# Minibinder variants against a PadR family transcriptional regulator

The binder covers a mostly helical surface of a PadR family transcriptional regulator, formed by a stretch near the N-terminus and helices in the C-terminal half. Leucines and valines make up its nonpolar patches, with arginines and acidic residues among them. The binder has 64 residues and three helices.

Target sequence: MVLRYLVLGLLTVRPMTGYDLKRAFDSSVRHFWAADRSQLYRTLAAIVEAGLAEVEVVPQESYPDRKVHTITDAGRAALRGWLASPLAPEDSREPFLGRLFFADQLDDDGVAGLLAARRALAEETVATLTAEEERVAAVLAGGGPDADRVRGTRGLALRLATLRHGLAHARTELAWLDETEREVLA

Starting binder: MFTFAAFFFFTLFAEAGGYNDESLRSFYEVVLEAFRALPSYTREDLEDVEFFYREFLEDLRKRQ

Structure prediction before any mutation:
């Protein structure tokens, strides 16, 4: 369900092949929404079947045909309708907490290992998203009329907020791990 | 892996409107220079910037 609207959102930027869409997806929303190539292609086909996007087949001599997808007016309306719709409660699944809840079945080294593994994942997330934040800051610091086009836009602010959300959560998890290690490993 | 920033900035630049071949090229050069100045930049970062520049340039030319 959500993946359909993320794909429609990407198609509002410009027409895209499935390959372009996968690259765009991985360069934008992947930090908060996982989807493999198969899921993206199935979603894209369903969007076309529903009339939310159109496909143009562009023949190529030495390569498979390019299938370029363009969002329709119906697709734009569906996206806006979803963005404006009421938020529903989301199912919450926390596999790590499931492990931690029963981790008294491990010895002390096992518990320490479990917490260390979680820490490594959170540190990787901080490093990855911090590197992206640095890239954003570097472009904005570049100055000039072209950088000014994007500085201070609502689009920049909204997209940066999703990045900062990921950083805030990973940093909070690291603080929680510090506290948990003190309490349970002494 | 693909950089968040490369697609992000080209998307925002395009959404600002009124861009042409010259301003898109100029913006591409600003982004490249900014990435090359970072101690952590990778070859993949630069390839992503070039890929998205080419894709947005193609889109711009189809609109003309």
């Amino acid at each position: 369900m959500v993946l359909r609207y993320l794909v429609l959102g990407l198609l509002t930027v410009r027409p895209m092949t499935g390959y372009d869409l996968k690259r765009a997806f991985d360069s934008s929303v992947r930090h908060f929404w996982a989807a493999d190539r198969s899921q993206l292609y199935r979603t894209l086909a369903a969007i076309v079947e529903a009339g939310l996007a159109e496909v143009e087949v562009v023949p190529q001599e030495s390569y498979p045909d390019r299938k370029v997808h363009t969002i329709t007016d119906a697709g734009r309306a569906a996206l806006r309708g979803w963005l404006a719709s009421p938020l529903a409660p989301e199912d919450s699944r926390e596999p790590f907490l499931g492990r931690l809840f029963f981790a008294d079945q491990l010895d002390d080294d096992g518990v320490a290992g479990l917490l260390a593994a979680r820490r490594a994942l959170a540190e990787e997330t901080v490093a990855t998203l911090t590197a992206e934040e640095e890239r954003v800051a570097a472009v904005l610091a570049g100055g000039g009329p072209d950088a000014d086009r994007v500085r201070g836009t609502r689009g920049l602010a909204l997209r940066l907020a999703t990045l900062r959300h990921g950083l805030a959560h990973a940093r909070t998890e690291l603080a929680w791990l510090d506290e948990t290690e003190r309490e349970v490993l002494a | 892996m693909f950089t968040f920033a490369a697609f992000f900035f080209f998307t925002l630049f395009a959404e600002a409107g009124g861009y042409n071949d010259e301003s898109l090229r100029s913006f591409y050069e600003v982004v490249l220079e900014a990435f090359r100045a970072l101690p952590s930049y990778t070859r993949e970062d630069l390839e992503d910037v070039e890929f998205f520049y080419r894709e947005f340039l193609e889109d711009l030319r189809k609109r003309q």

All structures and binding effects here are computed rather than measured, and may be mistaken. Each variant is built on and compared with the template, meaning the best design up to that point.

## F4L and F9L

The binder bearing F4L and F9L is predicted to engage the target far more tightly than the starting template does. In helix 1, Leu4 keeps the phenylalanine's contacts with target Ser28, His31 and Glu132, trading Leu163 for Ser27. Leu9 stays against target Val136 and Val139 but no longer reaches Leu140 or Val150. Binder Phe8 shifts toward target Leu163, and binder Thr11 and Ser40 gain hydrogen bonds.

Smaller nonpolar side chains may let the helix seat better, although neither mutation can be credited alone. Both enter the template.

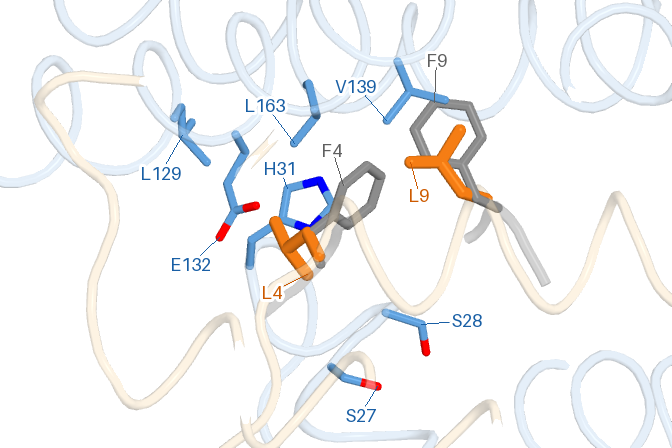
F4L and F9L, with old side chains in gray, new ones in orange, and target residues including His31, Glu132 and Val139 in blue. Only one of the repeated predictions is pictured each time, with dashes for its possible hydrogen bonds; the text goes by what most predictions agree on, which may be fewer bonds.

## F35W

Given F35W, the variant is expected to roughly equal the template in binding. Like the phenylalanine, Trp35 in helix 2 lies against target Arg135 and Val139. It adds a hydrogen bond to the Arg135 backbone without evident benefit, and the template keeps Phe35.

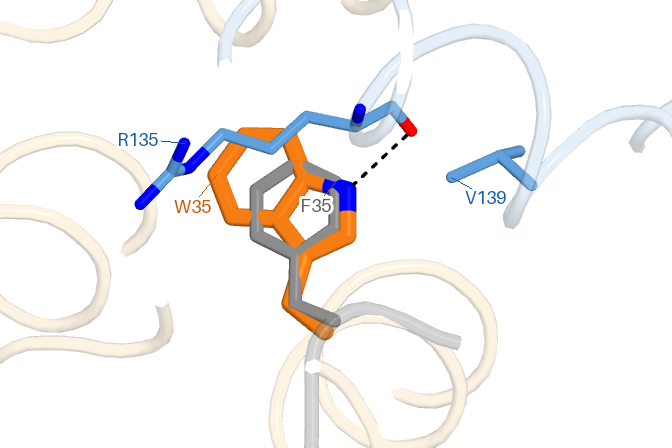
F35W beside target Arg135 and Val139.

## A16V and L38R

Once A16V and L38R are introduced, predicted binding is far looser. In the template, Ala16 of helix 1 touches target Arg149, while Leu38, in a loop, rests on target Glu134, Arg135 and Ala138. The variant cannot be placed reliably, so contacts offer no explanation. Valine may crowd its site, or the new arginine may repel target Arg135. Neither mutation is kept.

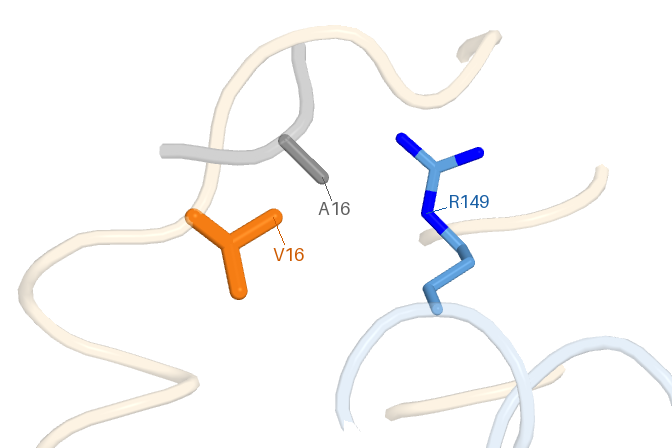
A16V near target Arg149, with the variant superimposed on the template's pose.

## E58W

For E58W, predicted affinity is essentially flat. Glu58 in helix 3 has no stable target contact in this template, and tryptophan only grazes target Arg66. The large ring apparently finds little surface to bury, and Glu58 stays.

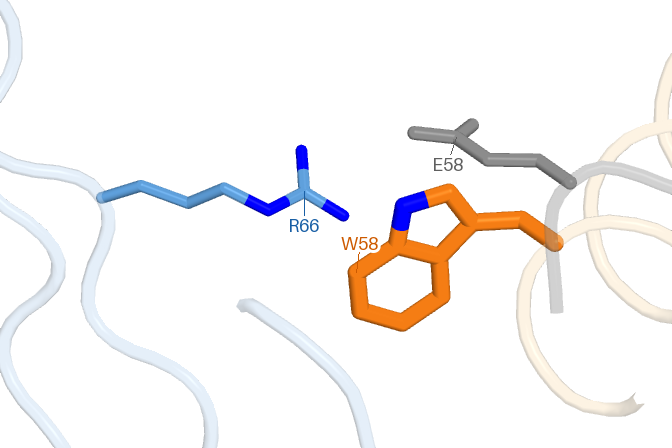
E58W beside target Arg66.

## L38T

With L38T, the modelled binder grips the target far worse. Thr38 still meets target Glu134 and Arg135 but loses Ala138. Elsewhere, binder Phe8 leaves target Leu163, and binder Thr11 loses its hydrogen bond to target Arg159. A short, polar side chain probably covers this stretch of target helix less well than leucine does. The template keeps Leu38.

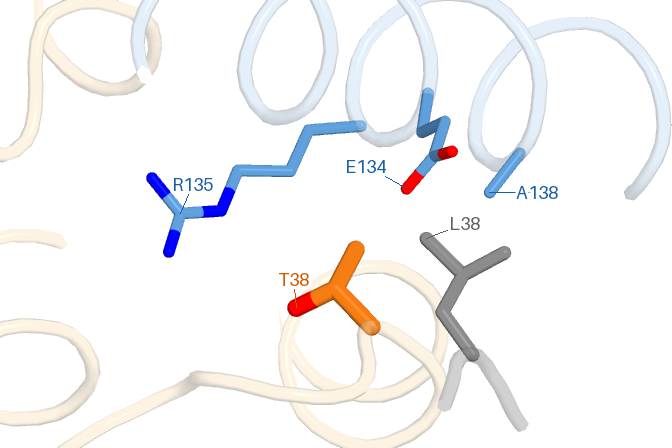
L38T with target Glu134, Arg135 and Ala138.

## F13E and L38Y

The binder bearing F13E and L38Y is predicted to engage the target far less tightly than the template does. Beforehand, Phe13 in helix 1 leans on target Arg149, and Leu38 covers target Glu134, Arg135 and Ala138. No dependable arrangement emerges for the variant, leaving its contacts unknown. Glutamate near target Asp146 could be unfavorable, and tyrosine could be too bulky for the leucine's site. Both are dropped.

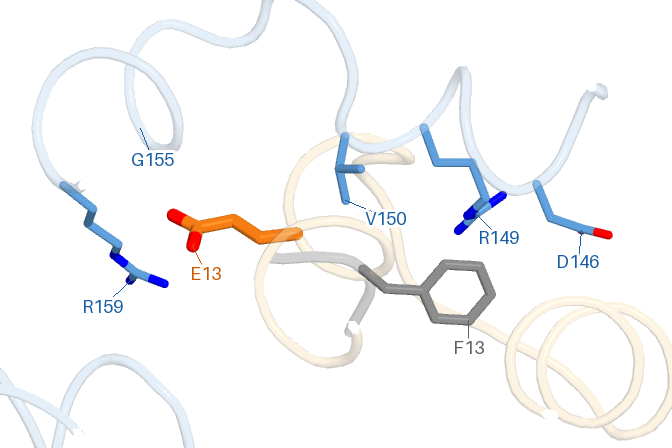
F13E superimposed on the template's pose, near target Asp146, Arg149 and Val150.

## E55F

Given E55F, the variant is expected to surpass the template in binding. Glu55 in helix 3 forms a salt bridge with target Arg14 but sits close to the negatively charged target Asp20. Phe55 lies against target Arg14, Met16 and Asp20, with a backbone hydrogen bond to Arg14, while binder Glu58 takes over the salt bridge. Relief of charge repulsion and added nonpolar contact plausibly explain the gain. E55F joins the template.

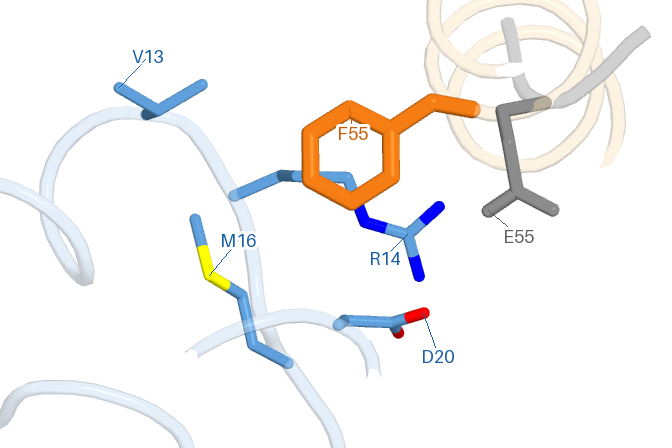
E55F among target Val13, Arg14, Met16 and Asp20.

## L12A

Once L12A is introduced, predicted binding is tighter. Leu12 in helix 1 touches target Val150, Gly155, Leu156 and Arg159, whereas alanine touches Val150 and Thr153. Binder Phe13 now reaches target Val150, and binder Glu15 meets target Thr153 and hydrogen-bonds to the Gly155 backbone, although binder Gly18 loses a hydrogen bond to target Arg149. Removing bulk may let the helix settle closer to this part of the target. L12A is carried forward.

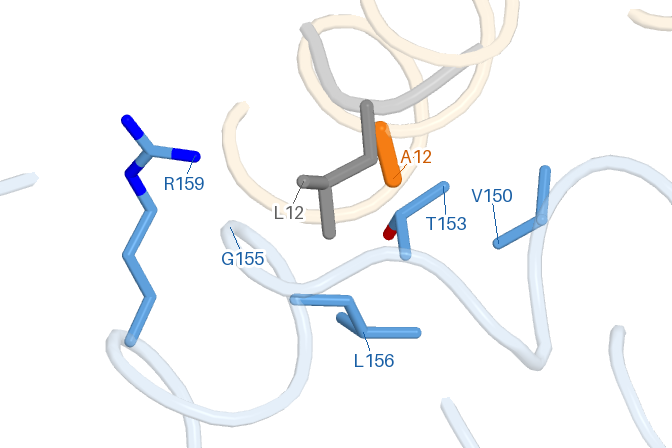
L12A with target Val150, Thr153, Gly155, Leu156 and Arg159.

## F55L

For F55L, computed affinity stays about level. Leu55 retains the contacts with target Arg14 and Asp20, including the backbone hydrogen bond, but loses Met16. This suggests that an uncharged, nonpolar side chain matters more here than an aromatic ring. The template keeps Phe55.

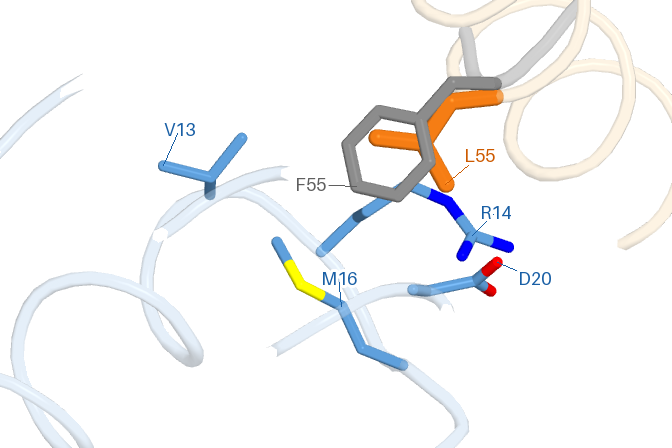
F55L among target Val13, Arg14, Met16 and Asp20.

## F2I and A34P

With F2I and A34P, the binder is predicted to grip the target worse. Phe2, in the N-terminal loop, lies across target Arg23, Asp26 and Ser27, while Ile2 merely brushes target Glu132. Pro34 keeps the alanine's contacts with target Ala138 and Val139 and adds Arg135, but binder Phe35, Leu38 and Ser40 all lose interactions. Proline may distort helix 2, the missing ring may matter, or both. Neither mutation is kept.

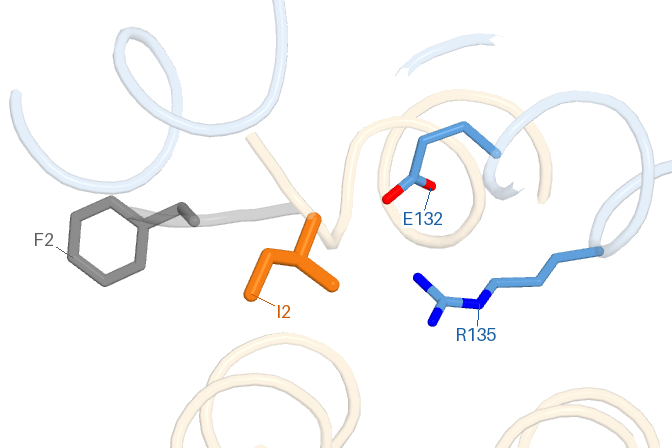
F2I near target Glu132 and Arg135, with the template superimposed on the variant's pose.

## F8Y and S26Y

The binder bearing F8Y and S26Y is predicted to engage the target about as tightly as the template does. Phe8 in helix 1 contacts target Arg159, Leu160 and Leu163. Tyrosine keeps Arg159 but exchanges the leucines for hydrogen bonds to target His31 and the Ser28 backbone. In helix 2, Tyr26 only skims target Asp146, to which serine forms a hydrogen bond. Gains and losses may cancel, and the template is unchanged.

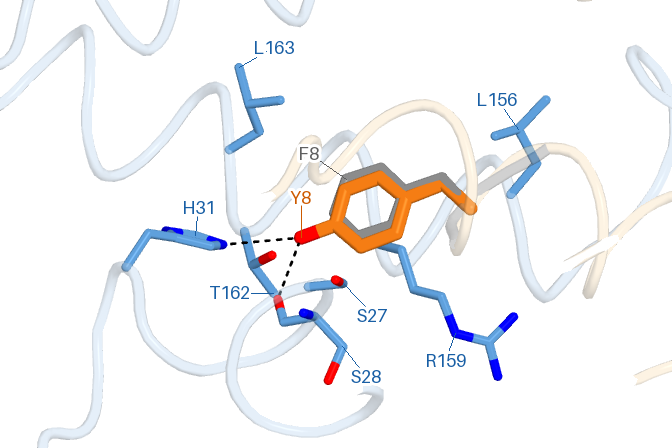
F8Y with target residues including Ser28, His31, Arg159 and Leu163.

## Y41T and K62R

Given Y41T and K62R, the variant is expected to outdo the template in binding. Loop residue Tyr41 has no consistent target contact, and threonine makes only marginal contact with target Arg135. Lys62 in helix 3 sits near the like charges of target Arg14 and Arg66, whereas Arg62 rests against target Pro15. Binder Leu38 also picks up target Glu134.

Arginine may position its charge more comfortably, but the contributions of the two mutations are not separated. Both enter the template.

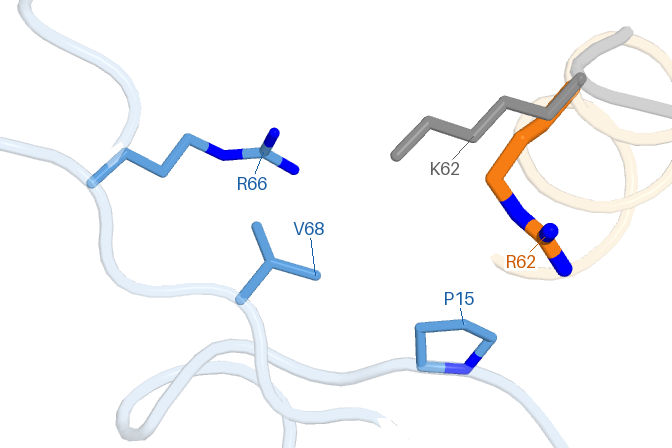
K62R with target Pro15, Arg66 and Val68.

## T3S

Once T3S is introduced, predicted binding is much as before. Both threonine and serine at this loop position hydrogen-bond to target Glu132, so the methyl group appears dispensable. The template keeps Thr3.

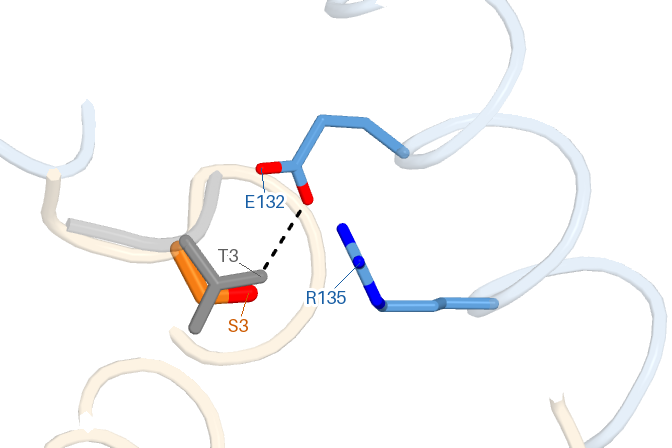
T3S beside target Glu132 and Arg135.

## S40D

For S40D, predicted affinity is about unchanged. Loop residue Ser40 makes a backbone hydrogen bond to target Arg135, which Asp40 scarcely reaches. Attraction between the opposite charges might offset the lost bond, but no salt bridge appears. Ser40 stays.

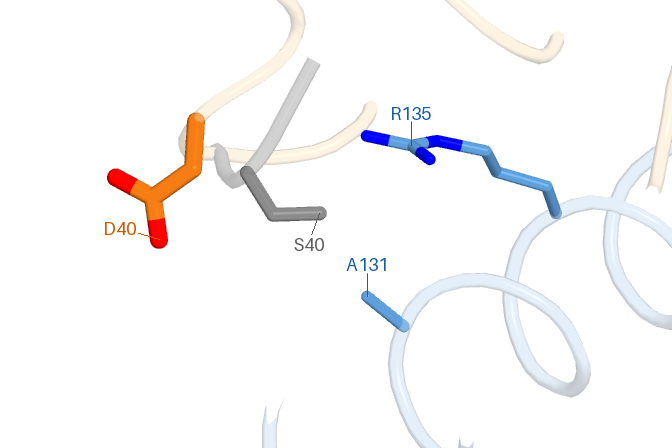
S40D near target Ala131 and Arg135.

## L4V

With L4V, the modelled binder grips the target about the same. Val4 preserves the contacts with target Ser27, Ser28 and Glu132, including the backbone hydrogen bond, and swaps His31 for Leu163. Binder Phe2 moves over to target Arg30 and His31. The site seems to accept either aliphatic residue, and the template keeps Leu4.

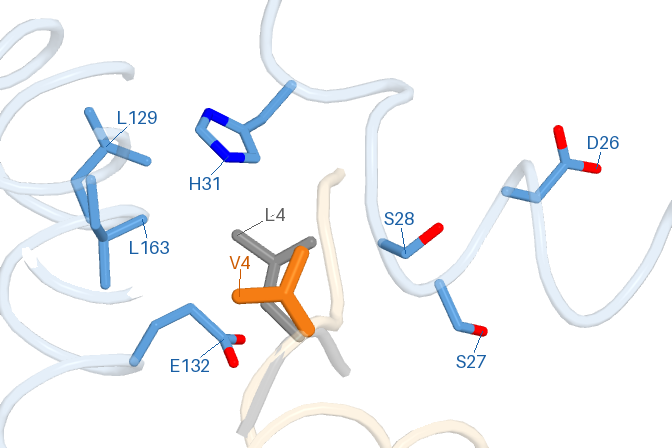
L4V with target residues including Ser27, Ser28, His31, Glu132 and Leu163.

## F4L, F9L, L12A, Y41T, E55F and K62R together

The best design overall carries these six mutations. It is predicted to bind far better than the starting binder, and its interface is modelled with confidence.

Final binder: MFTLAAFFLFTAFAEAGGYNDESLRSFYEVVLEAFRALPSTTREDLEDVEFFYRFFLEDLRRRQ

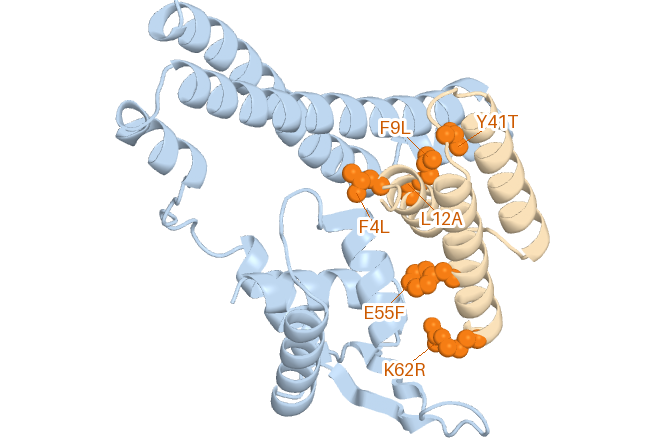
The whole final complex, with the target in pale blue, the binder in pale orange, and side chains that differ from the start as orange spheres.

## What the target wants from a binder

In helix 1, the predictions favor nonpolar side chains of carefully matched size: leucine or valine at position 4, leucine at 9 against target Val136 and Val139, and alanine at 12 beside target Val150 and Thr153. Binder Phe7, Phe8 and Phe13 supply aromatic contact, while positions 3 to 5 hydrogen-bond to target Glu132.

Binder Phe27, Val31, Ala34 and Phe35 surround target Val139, and leucine is the favored residue at position 38. In helix 3, binder Asp45, Asp48 and Glu58 pair with target arginines, but position 55, next to target Asp20, does better with phenylalanine or leucine. Binder Thr41 and Arg62 are favored as a pair.

The predictions argue against threonine at binder position 38, leucine at 12 and glutamate at 55. They also disfavor A16V with L38R, F13E with L38Y, and F2I with A34P, without showing which partner is responsible. Tryptophan at 35 or 58 brings no predicted gain.